Student: The target is a bacterial DNA-binding transcriptional regulator of the MarR family, and the binder is a nanobody.

Target: MSADDSDKVKEAMHRLFWVVEEVRRQYPRMELGQLAILLSVLAEPGMWARDLTGKVKLKKSALSRNVKALSNLSYLMDEEGNRREGLDLITQIPDALDQRAYLLTPTEKGRDLAERLAALMR

Starting nanobody: QVQLVESGGGLVQPGGSLRLSCAASGFKATNALVYWVRQAPGKGPEWLSHMDGDWNYKKYTDSVKGRFTISRDNAKNTLYLQMNSLKPDDTAVYYCVAIVSNGGPPNYWGQGTQVTVSS

Here is the predicted structure of the unmutated complex.
């Protein structure tokens, strides 16, 4: 690896560090699998949820759990009837042609985060 | 009230082009996931393409990729499907569908516009 390539790698790691720190400061309990899903949806808004299994290498049950954690609290209740807090960064939307399939799109909060992360990668 | 109105369909010869329009009212197209869907005689609906409202991300089904282009004009709150290299198999009623971000159901469908590709 040339000296130019080593410098580019160091610059990329510094930018990635700041991206990770921005996410960690705002969402300290976000797991890496959740971040991977979030970044996938931010990169491809309106993607089919089923396409995540090939991209992120998650089983269907883990995908569902992580997508719910990234979504809006208003759709979730715990066993005692209390609302569970989701991060409200993405939304699950039933497909217009197959009500059993879902599309994943960012919320306004998710889009705002994406813009901040993109700025850190410049 | 949300409303979608398609126009621009018609009869065209094979190899020809058409541009479909979908005038949206009652919501900002920038806040919607937008589909184009078609339904040929005797067949179920087929998803063709969709795009995200803000980021101009676009996805197409394989049978139209390279021939059809989805777009929008935010100033006119209007969505477009540019269809090139049309084939008889493209004969169908074409619908635009909008799903408004953060809204959940319902999906909003236009009335459809007929496209006929024939000699």
């Amino acid at each position: 690896m040339s000296a130019d390539d080593s410098d580019k790698v160091k610059e990329a790691m510094h930018r990635l560090f700041w991206v990770v720190e921005e996410v960690r400061r705002q969402y300290p309990r976000m797991e890496l699998g959740q971040l991977a899903i979030l970044l996938s949806v931010l990169a491809e808004p309106g993607m089919w949820a089923r396409d995540l299994t090939g991209k992120v290498k998650l089983k269907k049950s883990a995908l569902s759990r992580n997508v719910k954690a990234l979504s809006n609290l208003s759709y979730l209740m715990d066993e005692e009837g209390n609302r569970r807090e989701g991060l409200d960064l993405i939304t699950q939307i039933p497909d217009a042609l197959d009500q059993r399939a879902y599309l994943l799109t960012p919320t306004e909060k998710g889009r705002d985060l994406a813009e901040r992360l993109a700025a850190l990668m410049r | 009230q949300v409303q979608l109105v398609e126009s621009g369909g018609g009869l065209v010869q094979p190899g020809g082009s058409l541009r479909l329009s979908c005038a949206a009212s009652g919501f900002k197209a920038t806040n919607a996931l937008v589909y184009w869907v078609r339904q040929a005689p005797g067949k179920g609906p087929e998803w063709l393409s969709h795009m995200d409202g803000d980021w101009n991300y676009k996805k197409y089904t394989d049978s139209v990729k390279g021939r059809f282009t989805i777009s929008r004009d935010n100033a006119k709150n209007t969505l477009y499907l540019q269809m090139n290299s049309l084939k008889p198999d493209d004969t169908a009623v074409y619908y635009c569908v909008a799903i408004v971000s953060n809204g959940g159901p319902p999906n909003y469908w236009g009335q459809g516009t007929q496209v006929t590709v024939s000699s």

Where do they meet?

Tutor: The site includes a target loop around Pro45 and Trp48, strands bearing Ile93, Leu103 and Thr105, a loop with Asp95 to Leu97, and a helix carrying Arg111. Numbering is sequential along each chain, not by an antibody scheme. All structures and binding outcomes here are predictions from modelled interfaces, not measurements. Each variant is compared with the template, the best design so far.

Student: In the nanobody, CDR1's Tyr35 hydrogen-bonds to target Asp95 and rests against Ala96 and Leu103, while CDR3's Ser101 has no stable contact. What about Tyr35 to Thr with Ser101 to Phe?

Tutor: The variant scores below the template and has no reliable docking position. Threonine probably cannot span tyrosine's reach, though either swap could be responsible.

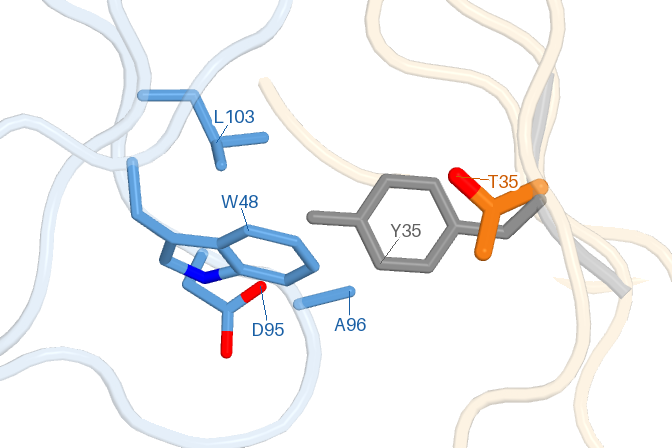
Tyr35 to Thr near target Asp95, Ala96 and Leu103, with the old side chain gray, the new one orange and target residues blue. In every panel, a dashed line is a polar contact in that particular model; some don't hold up in repeat predictions, and the text doesn't count them.

Student: Tyr57 in CDR2 lies against target Glu44 and Pro45. What does Tyr57 to Ser do?

Tutor: The prediction is about level, so the template stays. Serine touches target Pro45 and hydrogen-bonds to its backbone, while binder Lys59 gains a salt bridge to target Glu44. These polar contacts may offset the lost ring.

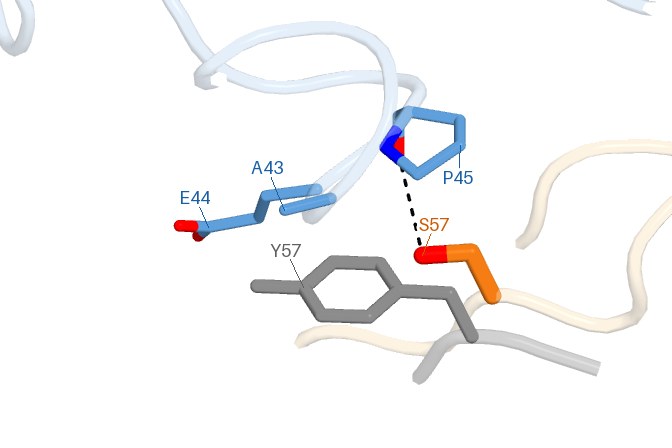
Tyr57 to Ser beside target Glu44 and Pro45.

Student: And Tyr35 to Ala alone, at the contact with target Asp95, Ala96 and Leu103?

Tutor: It comes out behind, with no dependable pose. This isolates Tyr35, suggesting that its ring, its hydroxyl or both help seat the starting nanobody.

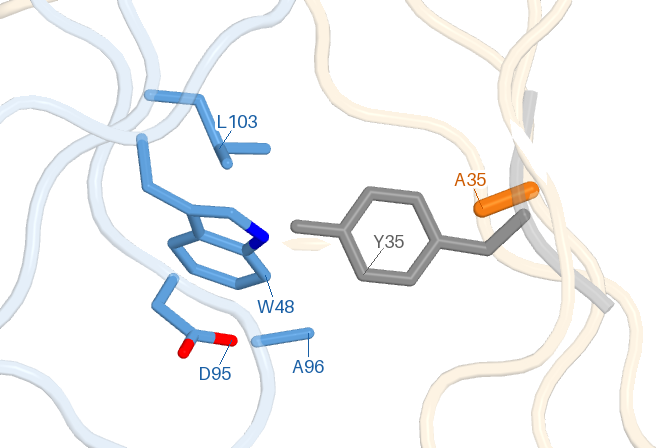
Tyr35 to Ala near target Asp95, Ala96 and Leu103.

Student: How about Tyr57 to Leu, by target Glu44 and Pro45, with the free Ser101 to Glu?

Tutor: The pair is expected to hurt, and the placement becomes uncertain. Leucine has no polar group to offer this loop and glutamate adds charge, but their effects cannot be separated.

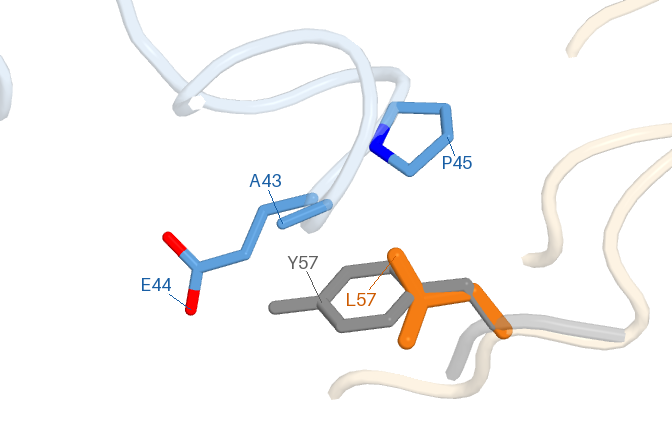
Tyr57 to Leu, overlaid on the template's pose, near target Glu44 and Pro45.

Student: CDR1's Leu33 touches target Leu103, and CDR3's Asn107 touches target Ala96. What follows from Leu33 to Tyr with Asn107 to Arg?

Tutor: The modelled interface deteriorates, and no trustworthy pose emerges. Both side chains grow, so crowding is possible, but neither can be singled out.

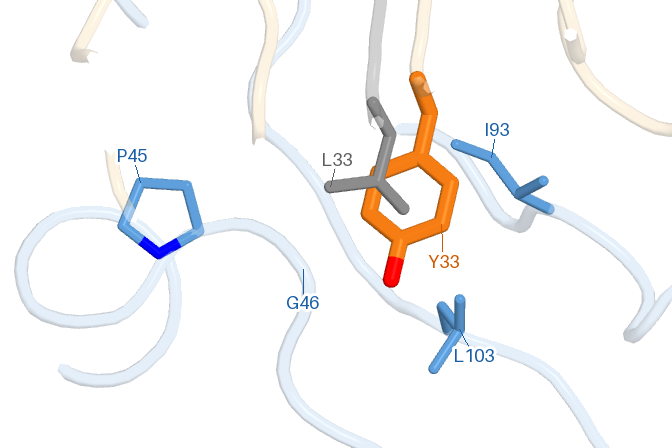
Leu33 to Tyr near target Ile93 and Leu103.

Student: Consider Leu33 to Ile, against target Leu103, with Tyr57 to His, against target Glu44 and Pro45.

Tutor: This scores above the template and replaces it. Both residues keep their partners, while the nanobody's own Pro45 leaves target Leu97. A subtly better fit is plausible, though the contacts don't explain the gain.

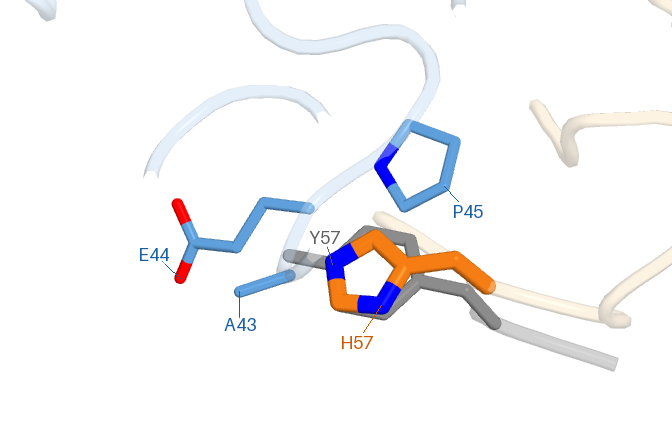
Tyr57 to His beside target Glu44 and Pro45.

Student: CDR2's Asp52 now touches target Pro45, hydrogen-bonds to Thr105 and forms a salt bridge with Arg111. What about Asp52 to Glu?

Tutor: The modelled interface improves, making this the template. Glutamate keeps the salt bridge and lies against target Pro45, Gly46 and Thr105, without the hydrogen bond. Binder Pro105 also meets target Pro94. The extra methylene probably adds packing while preserving the charge.

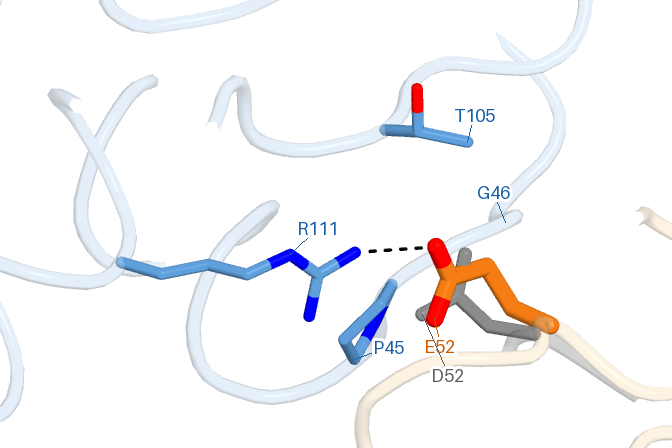
Asp52 to Glu among target Pro45, Gly46, Thr105 and Arg111.

Student: CDR2's Asp54 also forms a salt bridge with target Arg111, and CDR3's Val100 has no lasting contact. How does Asp54 to Tyr with Val100 to Phe fare?

Tutor: It comes out ahead, and both swaps carry forward. Tyr54 rests on target Arg111, and Phe100 grazes target Ile93. Binder Lys59 and Ser101 reach target Trp48 and Thr91, respectively, while Glu52 leaves target Thr105. Aromatic rings suit arginine's flat, charged group, which may make up for the salt bridge, but neither swap is isolated.

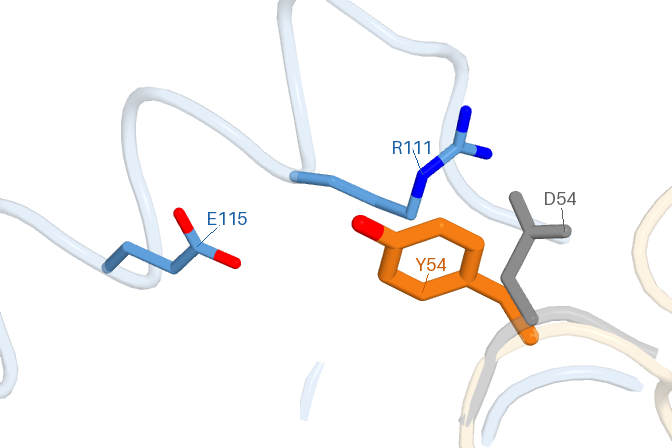
Asp54 to Tyr near target Arg111 and Glu115.

Student: In CDR3, Val97 brushes target Ala96, Ile99 contacts target Ile93 and Ala96, and Phe100 skims that Ile93. What about Val97 to Glu, Ile99 to Val and Phe100 to Tyr?

Tutor: Together they score below the template. Val99 and Tyr100 keep those partners, but Glu97 finds none, and the binder's contacts with target Gly46 and Thr91 lapse. An unpaired charge near a nonpolar patch may be costly, as may trimming position 99.

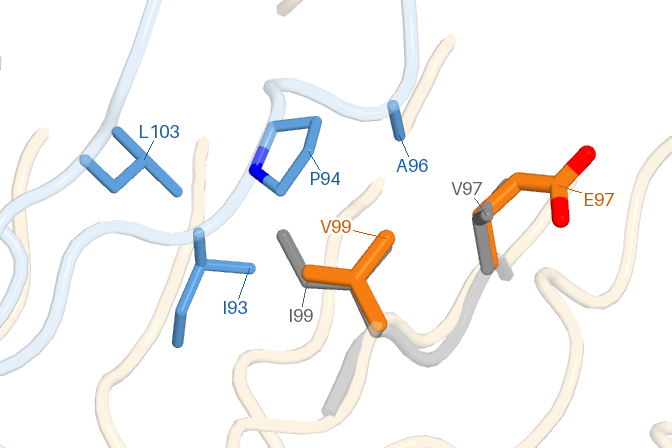
Ile99 to Val and Val97 to Glu near target Ile93, Ala96 and Leu103.

Student: Ile33 contacts target Ile93 and Leu103, Tyr35 bonds to target Asp95, and Ile99 meets target Ile93 and Ala96. What of Ile33 to Leu, Tyr35 to Asn and Ile99 to Leu?

Tutor: The prediction is essentially unchanged, and the template stands. The leucines keep the same partners, but Asn35 loses touch. Binder Ser101 hydrogen-bonds to target Thr91, and binder Asn102 pairs backbones with target Gln92 and touches Pro94. These CDR3 contacts may compensate for the missing tyrosine.

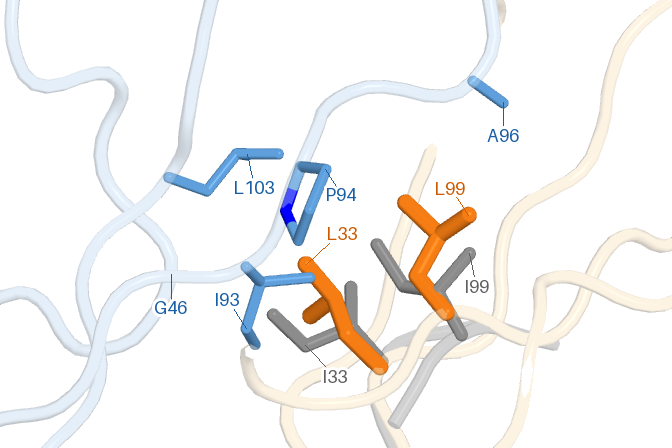
Ile99 to Leu and Ile33 to Leu near target Ile93, Ala96 and Leu103.

Student: Take Tyr35 to Val, by target Asp95, Ala96 and Leu103, with Glu52 to Asp, by target Pro45 and Gly46.

Tutor: That falls far behind in the prediction. Val35 has no steady partner, and Asp52 keeps only target Pro45. Shortening both probably loosens the hold on both loops, with no new contacts to compensate.

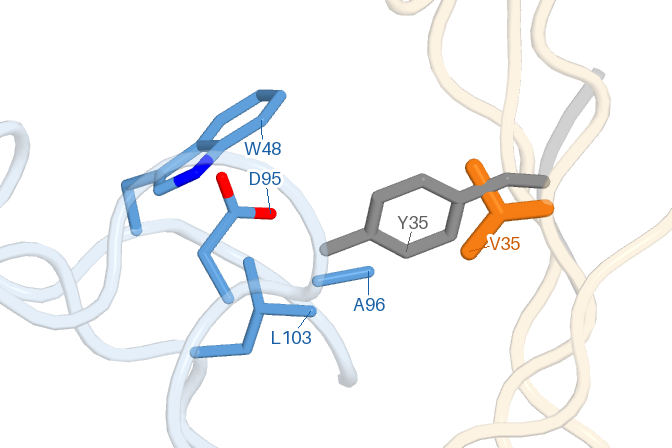
Tyr35 to Val near target Asp95, Ala96 and Leu103.

Student: CDR2's Trp55 covers target Leu42, Pro45, Arg111 and Ala114. In CDR3, Pro105 currently has no partner, and Asn107 touches target Ala96. What about Trp55 to Tyr, Pro105 to Gly and Asn107 to Arg?

Tutor: The combination is expected to help and becomes the template. Tyr55 sits against target Pro45, Pro106 and Arg111. Arg107 hydrogen-bonds to the backbone of target Asp95 and Ala96, while binder Ile33 and Ser101 gain target Thr105. Gly105 makes no contact but may let CDR3 relax. Credit stays with the group, though arginine's earlier setback evidently depended on context.

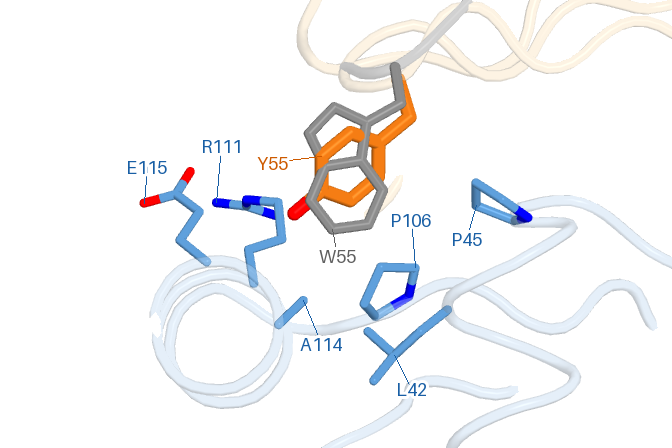
Trp55 to Tyr near target Leu42, Pro45, Pro106 and Arg111.

Student: CDR1's Ala32 has no steady target contact. Does Ala32 to Gly matter?

Tutor: The modelled interface deteriorates. Glycine makes no contact either, yet binder Tyr35 loses packing against target Asp95 and Leu103, and Arg107 loses its hydrogen bond to target Ala96. A more flexible CDR1 may position its neighbours less well.

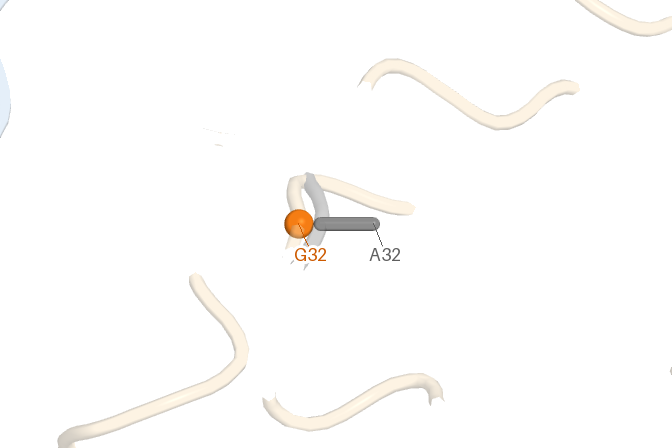
Ala32 to Gly, with no target residue close enough to draw.

Student: Tyr54 leans on target Arg111, and Tyr55 on target Pro45, Pro106 and Arg111. How about Tyr54 to Lys with Tyr55 to His?

Tutor: This scores far below the template, without a credible pose. Lysine could repel the target's arginine, and histidine offers less packing surface; either may contribute.

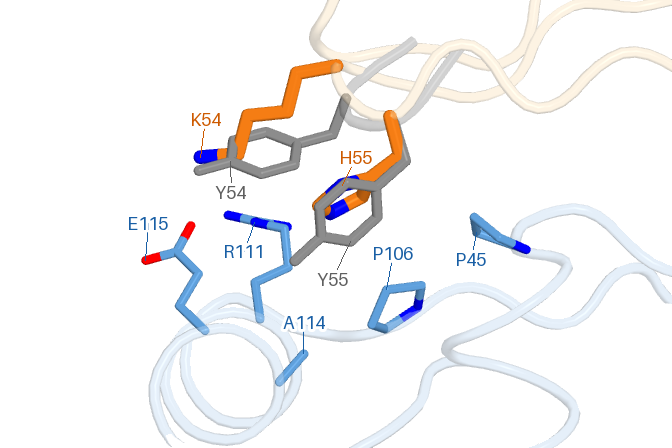
Tyr55 to His and Tyr54 to Lys, overlaid on the template's pose, near target Pro45, Pro106 and Arg111.

Student: CDR2's His50 hydrogen-bonds to the backbone of target Gly46 and touches Trp48 and Leu103. What does His50 to Leu do?

Tutor: It is expected to hurt greatly. Of those partners, leucine keeps only target Trp48. Histidine probably suits this spot because its ring packs while its nitrogen satisfies a backbone group, which leucine cannot do.

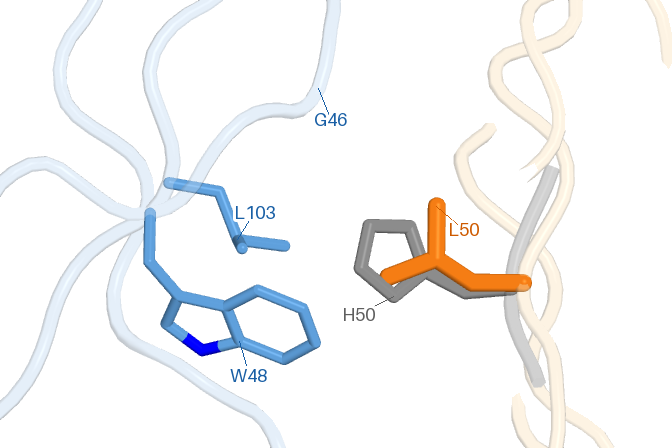
His50 to Leu near target Gly46, Trp48 and Leu103.

Student: And Val34 to Met, at a CDR1 position without a stable target contact?

Tutor: It scores about the same, so the template remains. Methionine also stays clear of the target, although binder Tyr35 gains target Leu97. This side chain probably faces the nanobody's core.

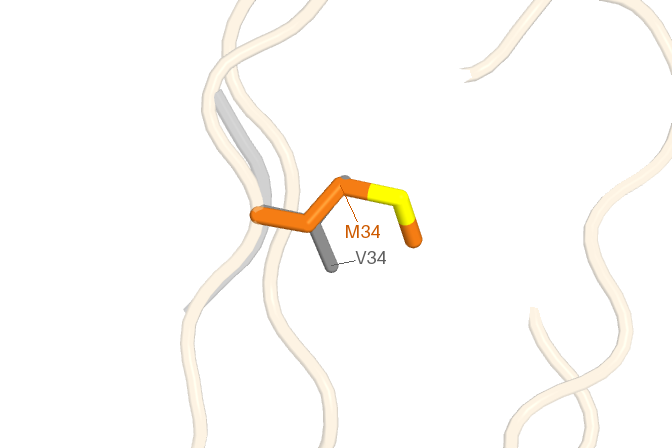
Val34 to Met, with no target residue within drawing range.

Student: Ser101 now hydrogen-bonds through its backbone to target Thr105. What about Ser101 to Ala together with Ala32 to Gly, at that noncontacting position?

Tutor: The variant comes out behind. Both new residues merely graze target Ile93, the Thr105 bond disappears, and binder Tyr35 trades its bond to target Asp95 for the backbone of Pro94. The binder appears to shift. Gly32 is unfavorable alone, so Ala101's share is unclear.

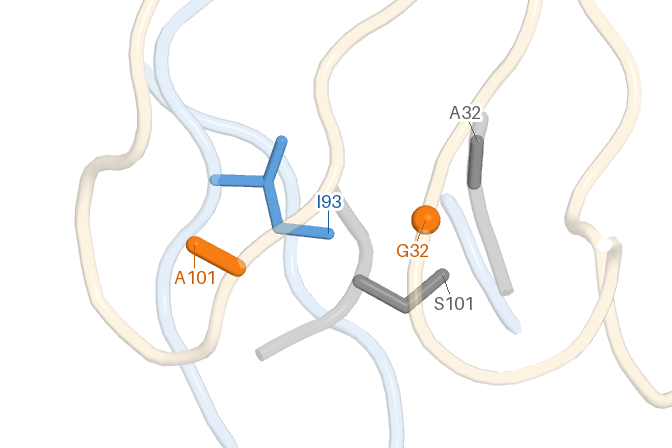
Ser101 to Ala and Ala32 to Gly near target Ile93, with the old binder overlaid on the new pose.

Student: Glu52 lies against target Pro45 and Gly46, and Val97 lightly touches target Ala96. How does Glu52 to Met with Val97 to Leu fare?

Tutor: The modelled interface deteriorates sharply. Met52 adds target Thr105 and binder Leu97 meets target Ala96 and Leu97, but binder Ile33 and Tyr35 lose target Thr105 and Leu103, respectively. Removing a negative charge near target Arg111 or crowding position 97 might outweigh the added packing.

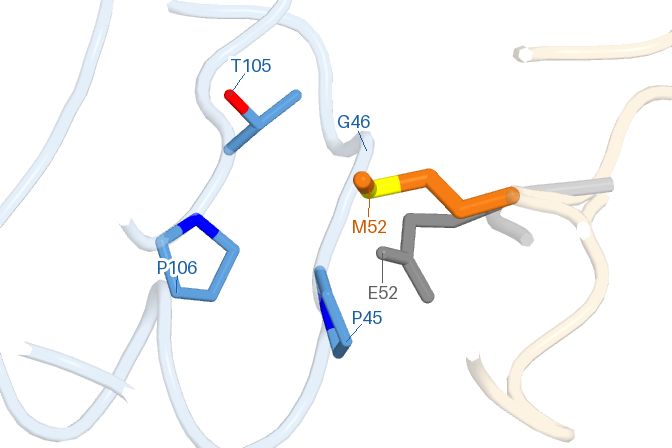
Glu52 to Met near target Pro45, Gly46 and Thr105.

Student: Which design is best overall?

Tutor: The template carrying Ile33, Glu52, Tyr54, Tyr55, His57, Phe100, Gly105 and Arg107. It scores far above the start, with a confidently predicted interface.

Final nanobody: QVQLVESGGGLVQPGGSLRLSCAASGFKATNAIVYWVRQAPGKGPEWLSHMEGYYNHKKYTDSVKGRFTISRDNAKNTLYLQMNSLKPDDTAVYYCVAIFSNGGGPRYWGQGTQVTVSS

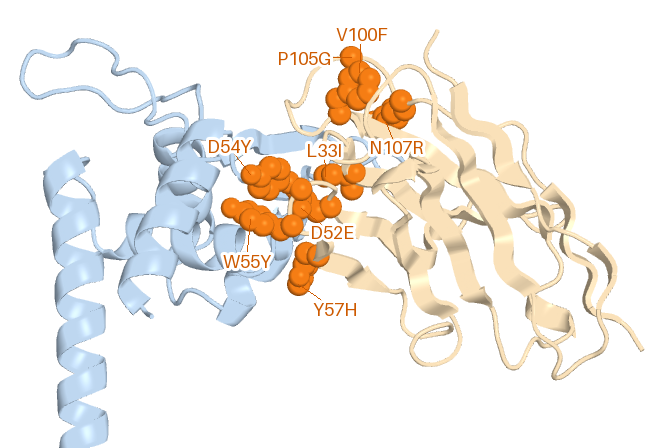
The final complex, with the target pale blue, the binder pale orange and side chains differing from the start as orange spheres.

Student: So what does this target want from a binder?

Tutor: Around target Pro45 and Gly46, the predictions favor side chains that combine packing with polarity: His50, Glu52 and His57. Against target Arg111, they favor the aromatic Tyr54 and Tyr55. Target Ile93 and Leu103 suit branched nonpolar residues at binder positions 99 and 33. The target loop from Asp95 to Leu97 takes hydrogen bonds from Tyr35 and Arg107, with framework Val37 and Trp109 covering Leu97.

The predictions argue against leucine at binder position 50, glycine at 32, and shrinking Tyr35 without compensating contacts. Less certainly, since these swaps come in groups, avoid lysine facing target Arg111, shortening or neutralizing Glu52, and adding charge or bulk at binder position 97.